# Nanobody edits at the surface of a plasmid stabilization system protein

Target, a plasmid stabilization system protein: MSFQVRWSAAARADLLRLHDFLLDRAQTVEDLGAADLAIAAVEHAVANQLSRTPFIFRRVGASLTTRELIIPHGTTGYVARYEILPEIVLILGVRHQREEDYH

Starting nanobody: EVQLLESGGGEVQPGGSLRLSCAASGFTFSDYPMHWYRQAPGKQREWVSTIISSGYTEYASSVKGRFTISRDNAKNTLYLQMSSLRAEDTAVYYCAKMDPSDSGEGYSMYWGQGTLVTVKP

The site centred on target residues Glu83 to Pro86, where a strand runs into a loop. Target Met1, Phe3, Phe55, Leu64 and Thr65 formed one flank and met the nanobody's CDR3 loop, while Ser8, Leu90 and Leu92 formed the other and met CDR2. Both chains are numbered sequentially, without an antibody scheme.

All structures were predicted, and every statement about binding was inferred from them rather than measured. Each variant was built on, and compared with, the best design so far, called the incumbent.

## The CDR loops around the central strand

With Y107R, predicted binding went down. In the incumbent, binder Tyr107 of CDR3 lay against target Met1, Phe3, Phe55 and Pro86 and hydrogen-bonded to the Glu87 backbone. The arginine variant could not be placed reliably. A flexible, charged side chain was probably a poor substitute for a ring in this nonpolar patch.

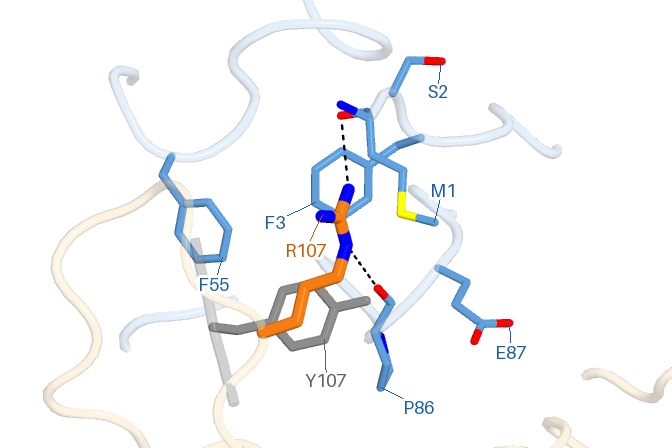
Y107R, with the old side chain in gray, the new one in orange, and target Met1, Ser2, Phe3, Phe55, Pro86 and Glu87 in blue. In every panel, a dashed line is a polar contact in that particular model; the discussion ignores those that don't recur across predictions.

For T50Q, the prediction was weaker binding. Binder Thr50 of CDR2 had rested on target Leu85, and glutamine left the complex without a dependable model. The longer, polar side chain may have found neither room nor a hydrogen-bond partner there.

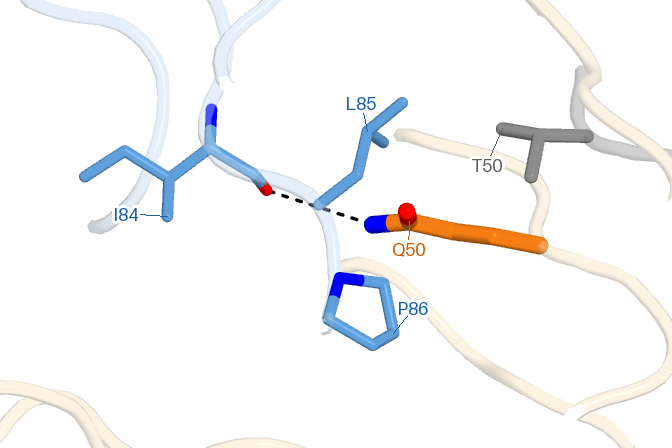
T50Q with target Ile84, Leu85 and Pro86.

Y107F weakened the computed affinity for the target. Phenylalanine kept the ring that had covered the nonpolar patch, yet no well-defined binding mode emerged. Since only the hydroxyl was removed, the hydrogen bond to the target Glu87 backbone plausibly helped anchor the starting design.

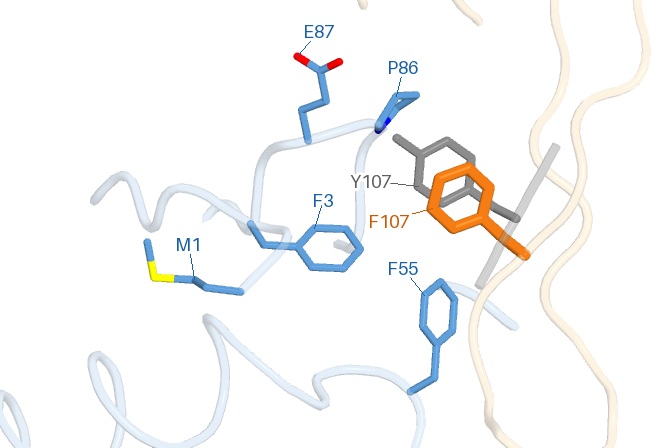
Y107F with target Met1, Phe3, Phe55, Pro86 and Glu87.

Together, P33V, Y56G and G104N were predicted to disfavor complex formation. Binder Pro33 of CDR1 had contacted target Glu83 and Leu85, Tyr56 of CDR2 had covered target Ser8 and Leu90, and Gly104 of CDR3 had grazed target Phe55. The variant's placement was uncertain. Losing the Tyr56 ring was one possible cause, but the three effects could not be separated, and the starting design remained the incumbent.

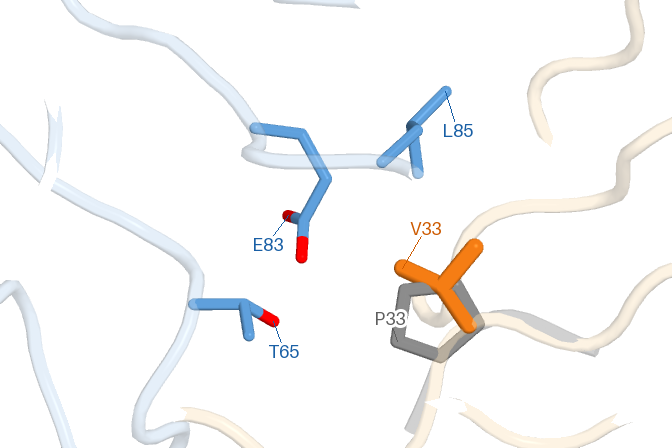
P33V, laid onto the earlier design's pose, with target Thr65, Glu83 and Leu85.

## The CDR2 flank and the CDR3 face

With Y56F, E58D and P100I, modelled binding went up, and all three edits were carried forward. Binder Phe56 kept the contacts with target Ser8 and Leu90. In CDR2, Glu58 had leaned on target Leu90, whereas the shorter Asp58 formed a salt bridge with target Arg6. In CDR3, Ile100 met target Phe55, Leu64 and Thr65, as proline had, and binder Pro33 newly reached target Thr65. Either the charge pairing or a closer hydrophobic fit could have contributed, but no edit could be credited alone.

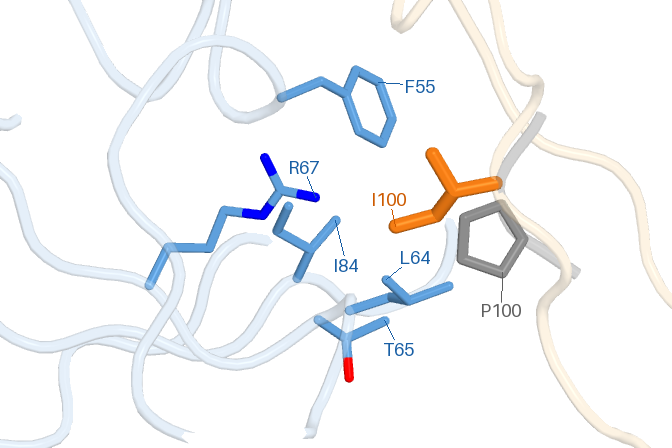
P100I with target Phe55, Leu64, Thr65, Arg67 and Ile84.

For D58W, the prediction was a drop in binding. Tryptophan could not reproduce the salt bridge to target Arg6, and the variant had no reliable fit on the target. Both lost charge and added bulk may have been responsible.

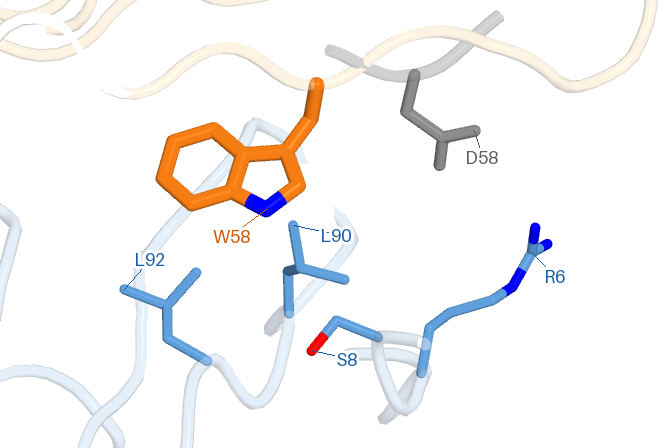
D58W with target Arg6, Ser8, Leu90 and Leu92.

D58N lowered the expected affinity. The salt bridge dwindled to a marginal contact with target Arg6, and binder Phe56 lost its contact with target Ser8. Because asparagine is neutral but nearly the size of aspartate, the result suggested that the negative charge mattered in this incumbent.

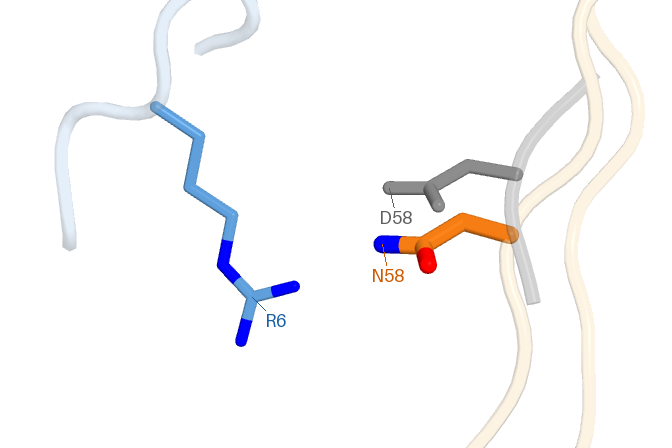
D58N with target Arg6.

M98W was predicted to strongly disfavor complex formation. Binder Met98 of CDR3 had nestled among target Phe55, Ile84, Leu85 and Pro86, and no trustworthy arrangement was found with tryptophan. Its broad, rigid rings probably overfilled a space to which methionine could adapt.

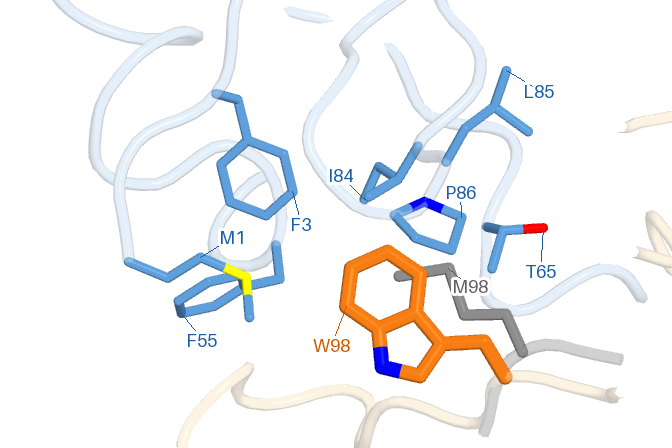
M98W with target Met1, Phe3, Phe55, Thr65, Ile84, Leu85 and Pro86.

With M109P, predicted binding rose, and the variant became the incumbent. This CDR3 position touched target Pro86 before and after, but the nanobody shifted on the target. In its framework, Tyr37 gained a hydrogen bond to the target Pro86 backbone, Arg45 a salt bridge with target Glu87, and Trp47 a contact with target Leu85.

In exchange, binder Asp31 lost a backbone hydrogen bond to target Ser63, and binder Tyr32 and Pro33 parted from target Leu64 and Thr65, respectively. Proline restricts the backbone and may have favored an orientation that made more use of the framework.

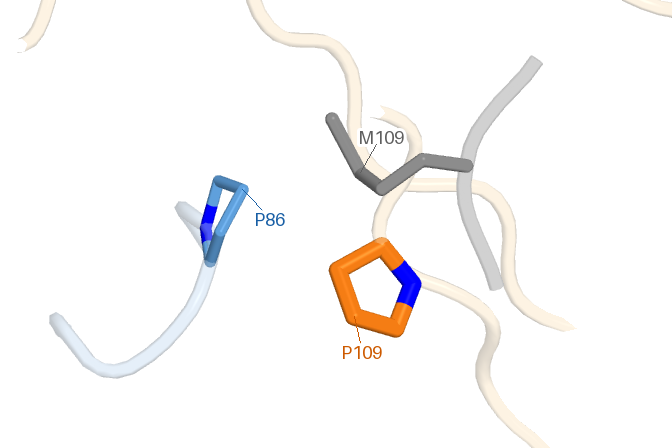
M109P with target Pro86.

## The rim of the interface

For D31I, the prediction was stronger binding, and the edit was kept. Both the old and new CDR1 side chains only brushed target Ser63, so the contacts did not explain the benefit of replacing an acid with a hydrophobic residue.

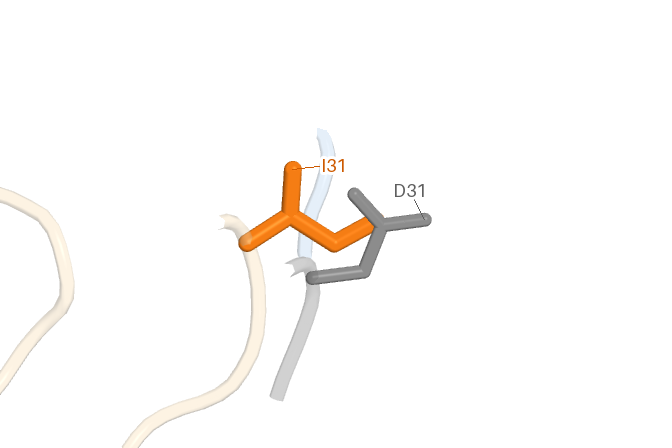
D31I, with no target residue close enough to be drawn.

K97Y reduced the computed affinity. At the base of CDR3, lysine and tyrosine alike made only glancing contact with target Pro86. The contacts offered no explanation, although the change in charge or shape might have affected the loop itself.

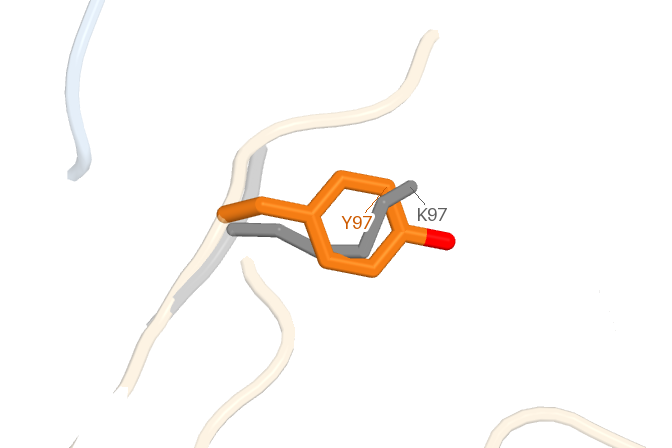
K97Y, with no target residue near enough to be shown.

## The face over target Glu83 to Leu90

T50M was expected to greatly disfavor complex formation. Binder Thr50 by then lay against target Leu90, and the methionine variant could not be positioned with confidence. Since polar glutamine and nonpolar methionine had both fared worse, size was the likelier constraint at this position.

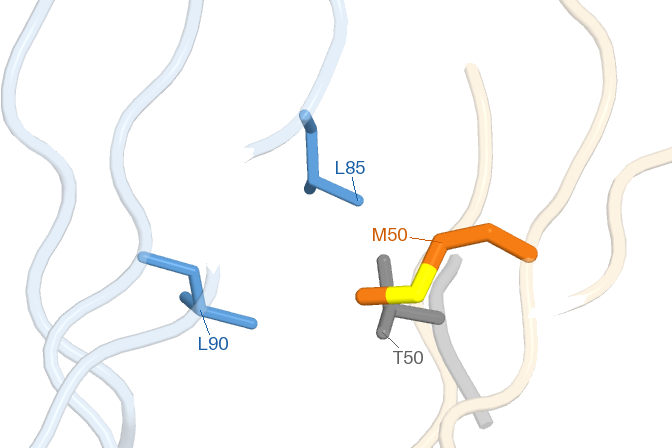
T50M with target Leu85 and Leu90.

With M98T, modelled binding stayed about the same, and Met98 was retained. Threonine kept methionine's contacts with target Thr65 and Ile84, gave up Leu85 and Pro86, and hydrogen-bonded to the Ile84 backbone. Binder Tyr107 regained its hydrogen bond to the target Glu87 backbone, while binder Arg45 lost its salt bridge to that residue. The new hydrogen bonds appeared to offset the losses.

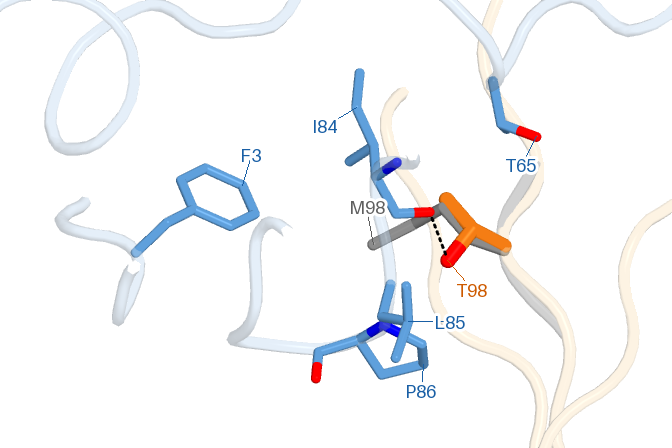
M98T with target Phe3, Thr65, Ile84, Leu85 and Pro86.

For A96I, the prediction was little change in binding, and the edit was not adopted. At the start of CDR3, isoleucine settled against target Pro86, which alanine had scarcely reached, but binder Pro109 lost its own contact there. Binder His35 and Tyr37 picked up target Glu83 and Leu85, respectively. The packing seemed to have been redistributed without net benefit.

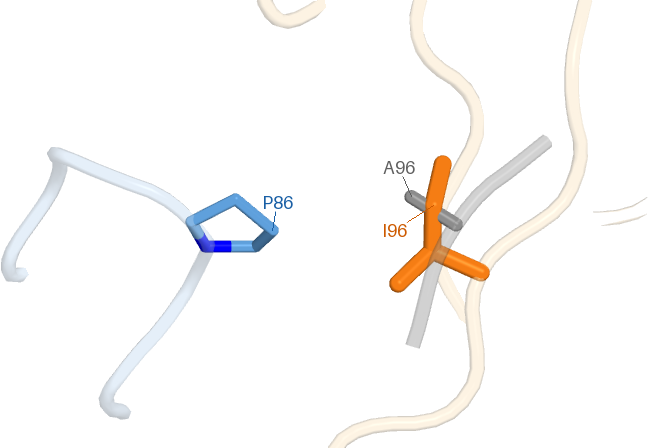
A96I with target Pro86.

H35W sharply weakened the predicted affinity. Binder His35 of CDR1 had sat on target Leu85, and tryptophan yielded no credible model of the complex. The larger ring system probably crowded the centre of the interface.

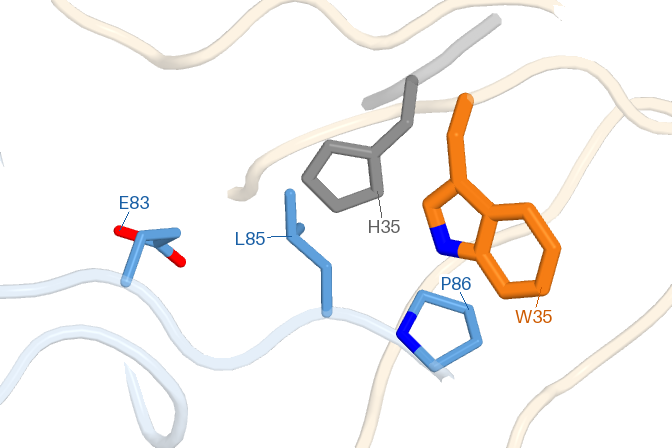
H35W with target Glu83, Leu85 and Pro86.

P33A was predicted to favor complex formation, and it was carried forward. Alanine touched target Glu83 just as proline had, so the contacts did not account for the gain. Removing the proline ring may have let CDR1 settle more comfortably.

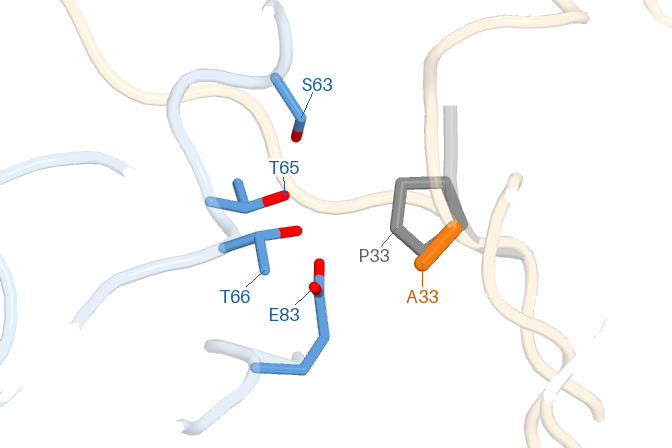
P33A with target Ser63, Thr65, Thr66 and Glu83.

## The whole interface

The best design combined D31I, P33A, Y56F, E58D, P100I and M109P. Its predicted binding was far better than that of the start, and its interface was modelled with confidence.

Final nanobody: EVQLLESGGGEVQPGGSLRLSCAASGFTFSIYAMHWYRQAPGKQREWVSTIISSGFTDYASSVKGRFTISRDNAKNTLYLQMSSLRAEDTAVYYCAKMDISDSGEGYSPYWGQGTLVTVKP

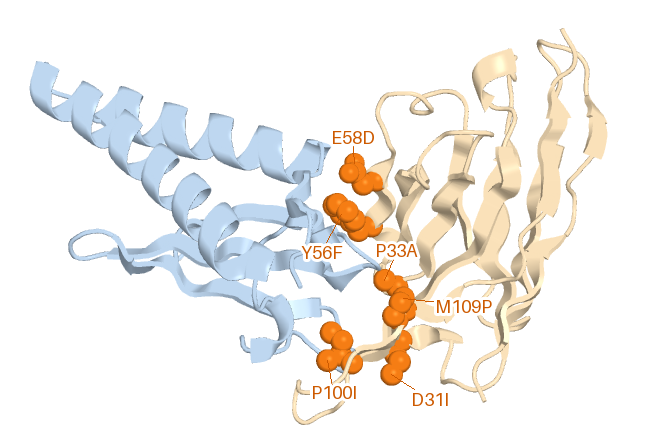
The final complex, with the target in pale blue, the binder in pale orange, and side chains that differ from the start as orange spheres.

The predictions favored a largely nonpolar grip on target Leu85 and Pro86, supplied by binder His35, Trp47, Met98, Pro109 and Trp111, with Tyr37 hydrogen-bonding to the Pro86 backbone. On the flank around target Phe55, they favored hydrophobic Ile100 and aromatic Tyr107. Tyrosine outperformed arginine and phenylalanine in the starting design, although its hydrogen bond was absent from the final model.

On the other flank, binder Phe56 covered target Ser8, Ala10 and Leu92, and Ile52 met target Glu83 and Leu92. A short acid was preferred at binder position 58, though in the final model it contacted target Ser8 and the Ala9 backbone instead of Arg6. In CDR1, isoleucine at 31 and alanine at 33 were favored for reasons the contacts left open.

The predictions argued against long side chains at binder position 50, tryptophan at 35 or 98, tyrosine at 97, and loss of the charge at 58. At the centre of this site, a smaller side chain at 98 was tolerated, whereas added bulk at 35, 50 or 98 carried the largest predicted penalties.